Client: How does a small helical binder grip a site where greasy and aromatic side chains are mixed with an acid and polar loops? The target is a cyclophilin-like domain-containing protein from Staphylococcaceae.

Target: MNTVKIKVEDTIFTANFFDNPTAIEIENLLPLKLTMKELNNNEKYYNFPQNFSKNPQFIKQINKGDIMLYQDNCLVIFYKDFTTNIQYTPIGKINNVENLGIIDNSSDISVSFII

Starting minibinder: MTDEERLELVIELVKERMRAEGASEEEIEIMGNDVIRLFARLGPKIEAEVDDEEDLSQVMAEAYLEEWRKGQ

Predicted starting complex, target first:
Amino acid sequence: MNTVKIKVEDTIFTANFFDNPTAIEIENLLPLKLTMKELNNNEKYYNFPQNFSKNPQFIKQINKGDIMLYQDNCLVIFYKDFTTNIQYTPIGKINNVENLGIIDNSSDISVSFII
Amino acid sequence: MTDEERLELVIELVKERMRAEGASEEEIEIMGNDVIRLFARLGPKIEAEVDDEEDLSQVMAEAYLEEWRKGQ
């Protein structure tokens, strides 16, 4: 499990990326600066132009701070808890989730991923 | 058809099938939010491959149903 820094504006989060093949493929692209779009008042997402390996899991309960891959190229940061039947490949989890309120808005955000 | 009208059509198609297959109302509520995610991610890709708007709505509905059935 590897620690990744995630910077949004002046706030820095830490996240642990899992040791699965998909998370490693994404980690190998770091550093990244992404414009992440808002969806559904509970997630920010970015569609990569390339595909990654995937291992979709039946998660059911999404928790604040979860980082997932949807399908084969869509990286998602969830900032609220909710229940879903959609499968995701787990990528990582943000450690200090109480500061995620800064991304609880309808705007696109610029997100830097740094090792 | 507008994106909102297509979204509503997809939700109704999935709802009818889920009810016929014994889904609870709680699962149908979850489906409504899930279809929004499906529409945002898969809509453009399927739209490029399907000419008929009714066929597009059916393809999107079947994509969700396939995922839901895997979790049963």

Consultant: It has to cover the nonpolar surface while giving hydrogen-bond partners to the polar groups it shields from water. All structures and binding effects here are computed predictions, not measurements.

Client: Call the best design so far the reference. Each round makes replacements in that binder. If R37Y were adopted, would it be worth keeping?

Consultant: Not especially; predicted binding barely changes, so R37 stays. From helix 2, the arginine lies against target L39, F82 and I86, hydrogen-bonds to N42 and forms a salt bridge with E43. Tyrosine gives up that bridge but retains the packing and hydrogen-bonds to target N40 and N42, apparently an even trade.

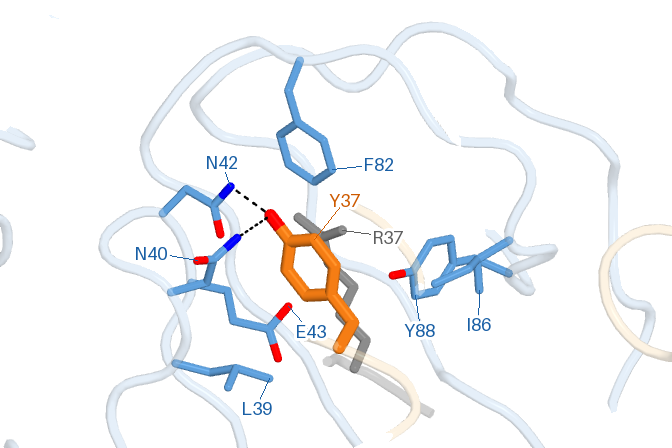
R37Y, with the old side chain gray, the new one orange, and target residues including N40, N42 and E43 blue. Here and below, any dashes link polar atoms that lie close in one sampled model; only those that persist from model to model count as bonds in the text.

Client: Would you keep or drop the variant with I30S, D34L, E67T and W68Q?

Consultant: Drop it; predicted binding suffers greatly. In the reference, binder I30 rests on target T83 and T84, while binder D34 hydrogen-bonds to target T84 and the N85 backbone. The two helix 3 positions only graze the target. Losing that grip on the loop may be responsible, but the variant cannot be placed reliably.

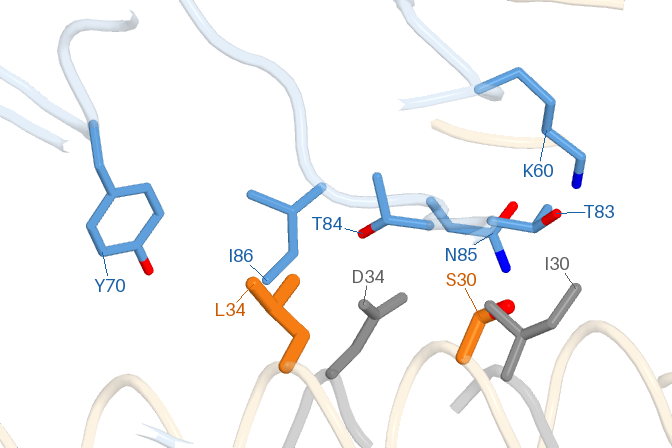
D34L and I30S laid onto the earlier design's pose, near target T83, T84, N85 and I86.

Client: Is the version with V10A, D34W, R41H and Y64L a better binder than the reference?

Consultant: No, it is predicted to be far poorer, with no dependable bound arrangement. It replaces two binder residues that hydrogen-bond to target N85, namely D34 and Y64, plus R41, which leans on target Y70 and C74. Binder V10, in helix 1, has no steady contact to lose. No single replacement can be blamed.

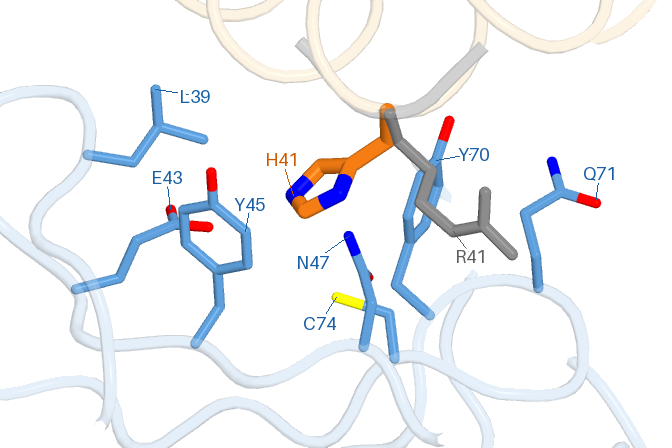
R41H laid onto the earlier design's pose, near target E43, Y70 and C74.

Client: How does binding shift, if at all, with R41H and L42S?

Consultant: It shifts upward in the prediction, and both enter the reference. Histidine keeps the contact with target Y70, exchanges C74 for L39 and Y45, and hydrogen-bonds to E43. Binder position 42 skims target Y70 and Q71 either way, and binder Y64 loses its bond to target N85. A polar ring plausibly suits this mixed surface, though the two replacements aren't separated.

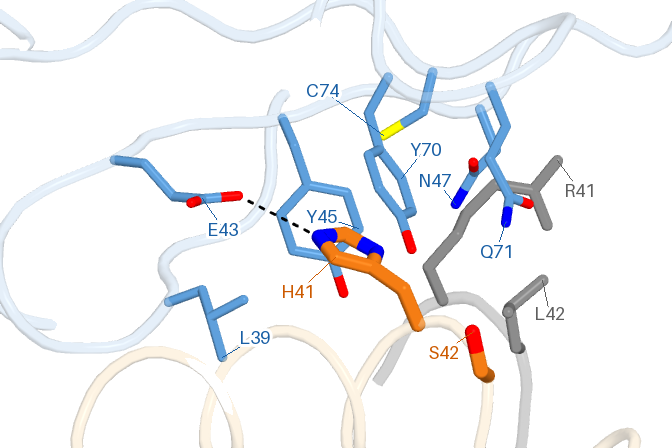
R41H and L42S with target L39, E43, Y45, Y70 and Q71.

Client: Would E8K, N33H, A40V and R69K be worth adopting?

Consultant: No, predicted binding declines. Binder positions 8 and 69 make no steady contact, 33 still brushes target N40, and 40 still sits on target L39. The contacts don't explain the decline.

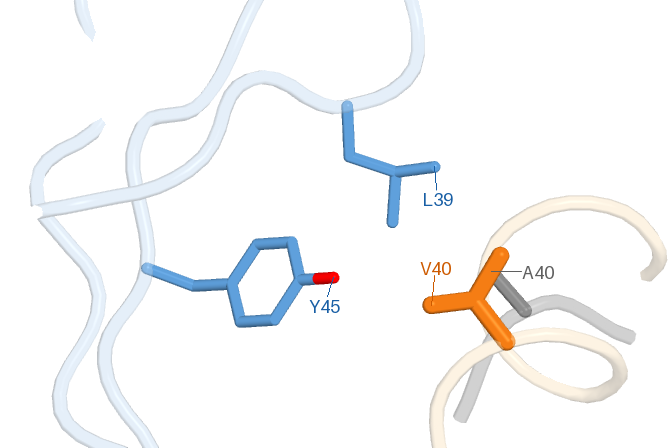
A40V beside target L39 and Y45.

Client: Keep or drop D34S, I36V, A40G and G71E?

Consultant: Drop them; modelled binding suffers severely, and no clear placement emerges. Three helix 2 side chains shrink: D34 on the target's T84 loop, I36 on its N40, and A40 on its L39. Glycine may also loosen the helix. Binder G71 is peripheral, but the individual effects are unresolved.

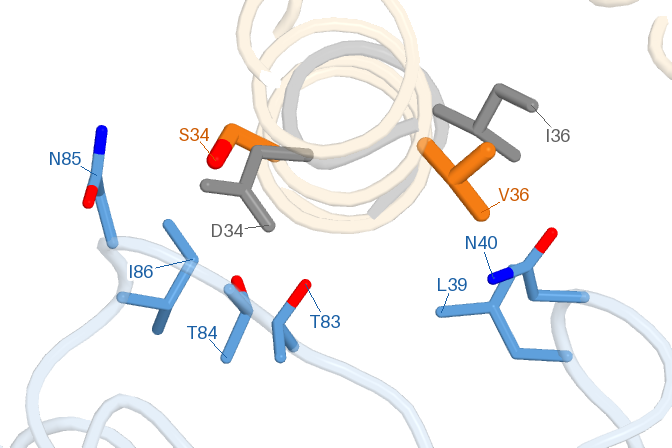
D34S and I36V with target N40, T84, N85 and I86.

Client: Does A40F alone make a better binder than the reference?

Consultant: No, a poorer one by prediction. Like alanine, phenylalanine meets only target L39. The large ring finds no new partner, suggesting that this spot has little use for bulk.

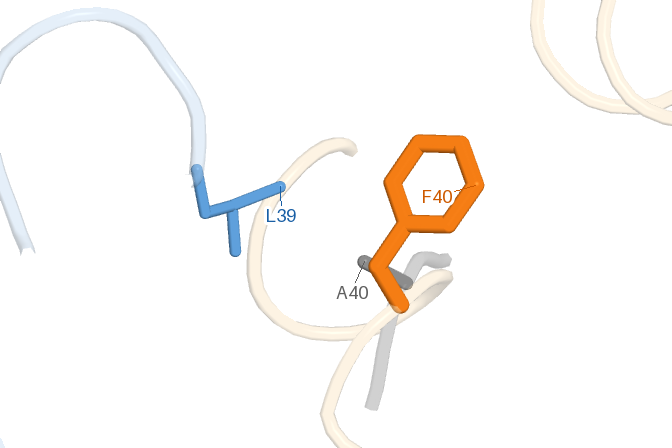
A40F beside target L39.

Client: Which way, if any, does binding move with I36L and H41I?

Consultant: Downward, as computed. Leucine retains the contact with target N40. Isoleucine touches target L39, Y70 and C74, but loses Y45 and cannot hydrogen-bond to E43. Those losses may outweigh a new contact between binder L38 and target Y70, although I36L could contribute too.

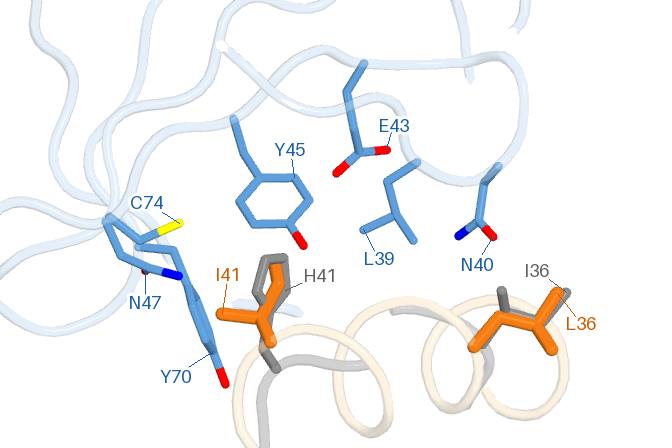
H41I and I36L with target L39, N40, E43, Y45 and Y70.

Client: If D34E were adopted, would it be worth keeping?

Consultant: No, predicted binding declines sharply, and the binder's placement becomes uncertain. The charge is unchanged and the side chain is just one carbon longer. I infer that aspartate's short reach matters for bonding to target T84 and the N85 backbone while nestling against I86.

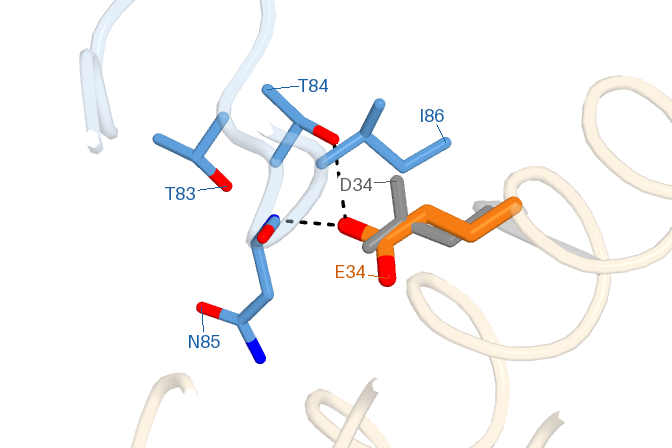
D34E with target T83, T84, N85 and I86.

Client: Would you keep or drop N33T, D34N, A40L and H41Y together?

Consultant: Drop them; expected binding suffers badly. Tyrosine reaches additional target residues, including V76 and Y88, binder L38 meets target Y70, and binder K45 forms a salt bridge with target D72. Positions 33 and 40 keep their partners. But asparagine loses the bonds to target T84 and N85, and binder I30 comes off target T83 and T84. Releasing that loop probably outweighs the gains.

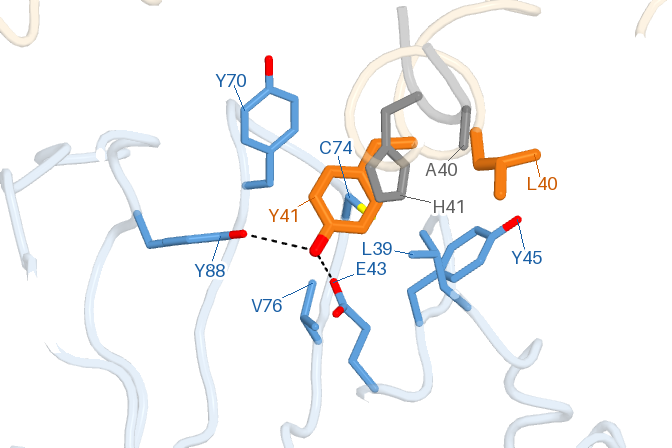
H41Y and A40L with target L39, E43, Y70, V76 and Y88.

Client: Is the version with only H41Y better than the reference?

Consultant: Yes, it is predicted to bind better, and becomes the reference. Tyrosine preserves histidine's contacts and extends to target C74, V76 and Y88, hydrogen-bonding to E43, Y88 and the N47 backbone. A longer ring with a hydroxyl tip seems to satisfy both the greasy and polar groups here. Binder L38 and A40 also gain packing against target Y70 and Y45 respectively, and binder E67 hydrogen-bonds to target Y70. The previous round's loss therefore points to its other replacements.

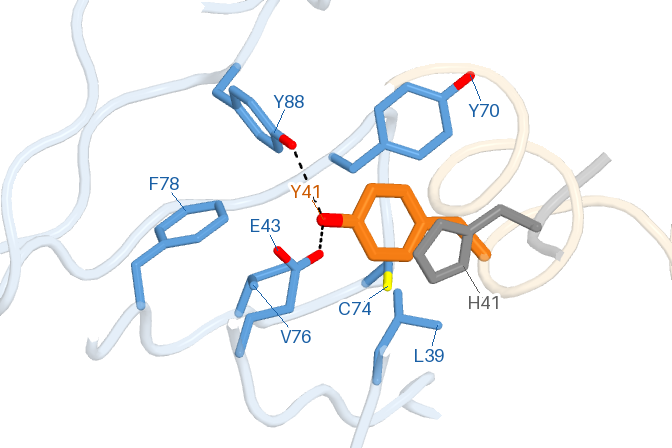
H41Y with target E43, Y70, C74, V76 and Y88.

Client: How does binding shift, if at all, with I36Q and R37D?

Consultant: The predicted shift is downward. Glutamine still lies against target N40. Aspartate gains a hydrogen bond to that residue, but loses target F82 and I86 and puts a negative charge near E43 in place of a salt bridge. Repulsion and lost packing are likely contributors.

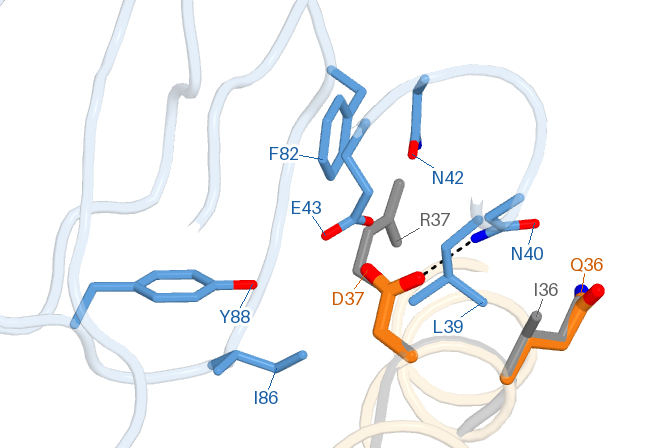
R37D and I36Q with target N40, E43, F82 and I86.

Client: Would I36T be worth adopting?

Consultant: No, modelled binding declines. The smaller, more polar threonine only grazes target L39 and N40, whereas isoleucine packs against N40. The bond from binder E67 to target Y70 also disappears. Isoleucine's bulk seems useful even against a polar neighbor.

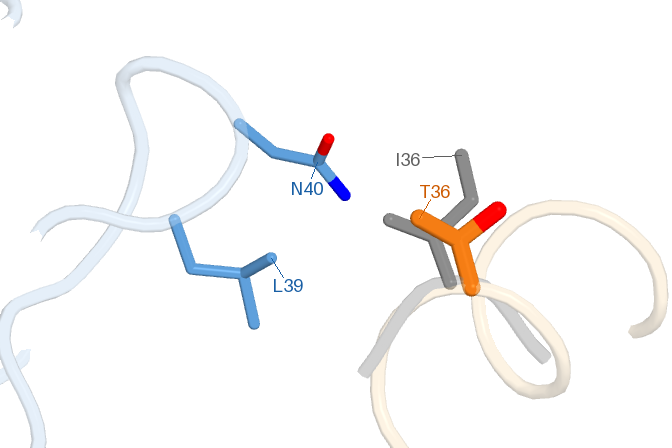
I36T beside target L39 and N40.

Client: Keep or drop D34P, R37E, L38K and K70R?

Consultant: Drop them; predicted binding suffers heavily, leaving no trustworthy complex to inspect. Proline removes the loop-binding carboxylate and may distort helix 2, glutamate could repel target E43, and lysine brings charge where leucine covers target Y70 and I86. Binder position 70 is marginal to the interface. Several causes are plausible.

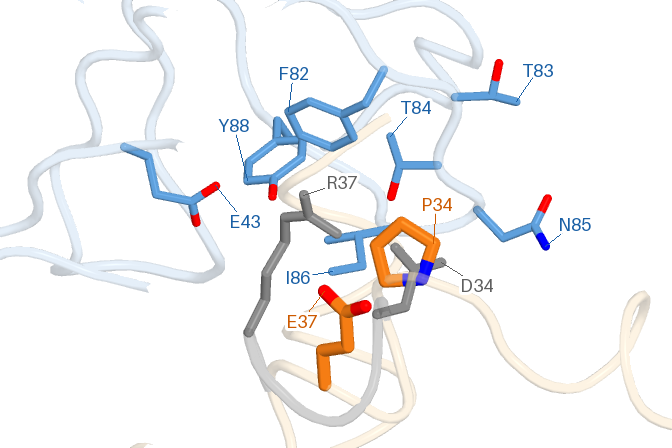
R37E and D34P laid onto the earlier design's pose, near target E43, T84, N85 and I86.

Client: Is the version with A20E, E27D, Q58E and A63K better than the reference?

Consultant: Yes, it is the better binder by prediction, and all four carry forward. Binder D27 now brushes target N85, and binder W68 settles against that same residue. Positions 20, 58 and 63 have no steady target contact before or after. These modest changes don't clearly explain the gain or single out a replacement.

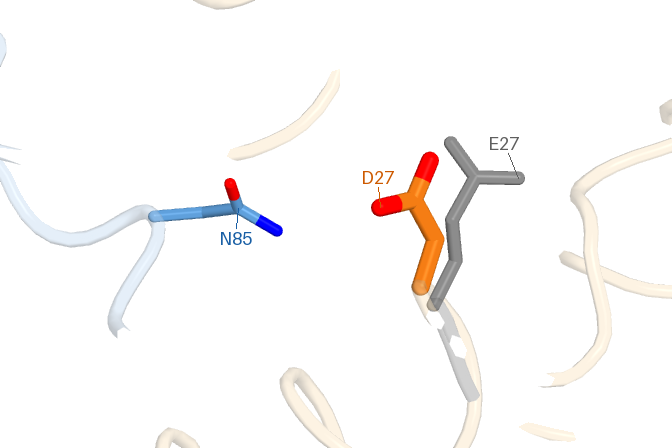
E27D beside target N85.

Client: Does binding shift with D27N and L38M?

Consultant: It is predicted to shift downward. Asparagine loses the faint contact with target N85, while methionine keeps leucine's partners, target Y70 and I86. Binder A40 leaves target Y45, and binder E67 loses its bond to target Y70. Either the lost charge or the altered shape might disturb the fit.

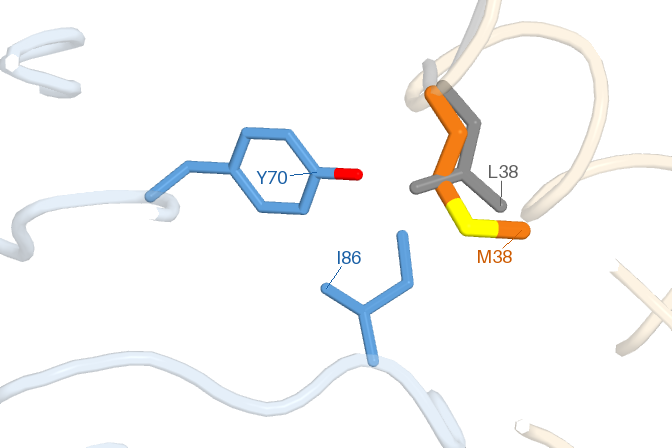
L38M beside target Y70 and I86.

Client: Which design comes out best overall?

Consultant: The one carrying A20E, E27D, R41Y, L42S, Q58E and A63K. Its predicted binding is far better than the start's, and its interface is modelled with confidence.

Final binder: MTDEERLELVIELVKERMREEGASEEDIEIMGNDVIRLFAYSGPKIEAEVDDEEDLSEVMAEKYLEEWRKGQ

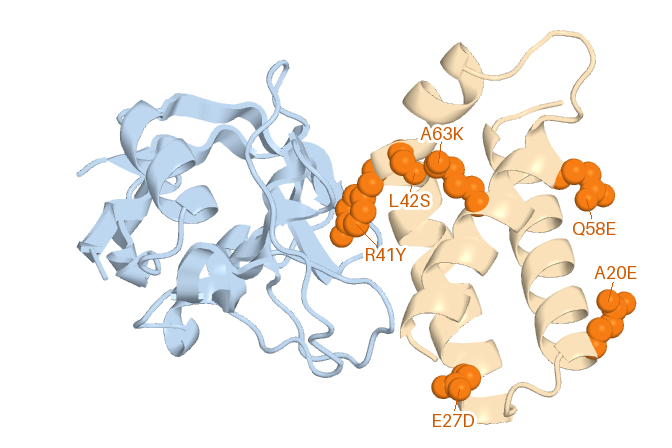
The final complex, with the target pale blue, the binder pale orange, and side chains that differ from the start as orange spheres.

Client: What does this target want from a binder?

Consultant: The predictions favor an interface carried by helix 2. Aspartate at 34 holds the target's T84 to I86 loop, with I30 packed alongside, and tyrosine at 41 supplies both aromatic packing and hydrogen bonds across the target's strands. Position 37 suits a large side chain that packs and donates hydrogen bonds, with arginine and tyrosine comparable in the starting design. Around these, the favored binder keeps hydrophobic I36 and L38 and a small A40, supported from helix 3 by E67 and W68.

The predictions argue most strongly against replacing D34, even with glutamate. They also disfavor threonine at 36 and phenylalanine at 40. Acids at 37 and a purely aliphatic side chain at 41 look unfavorable too, though that evidence comes only from combined replacements.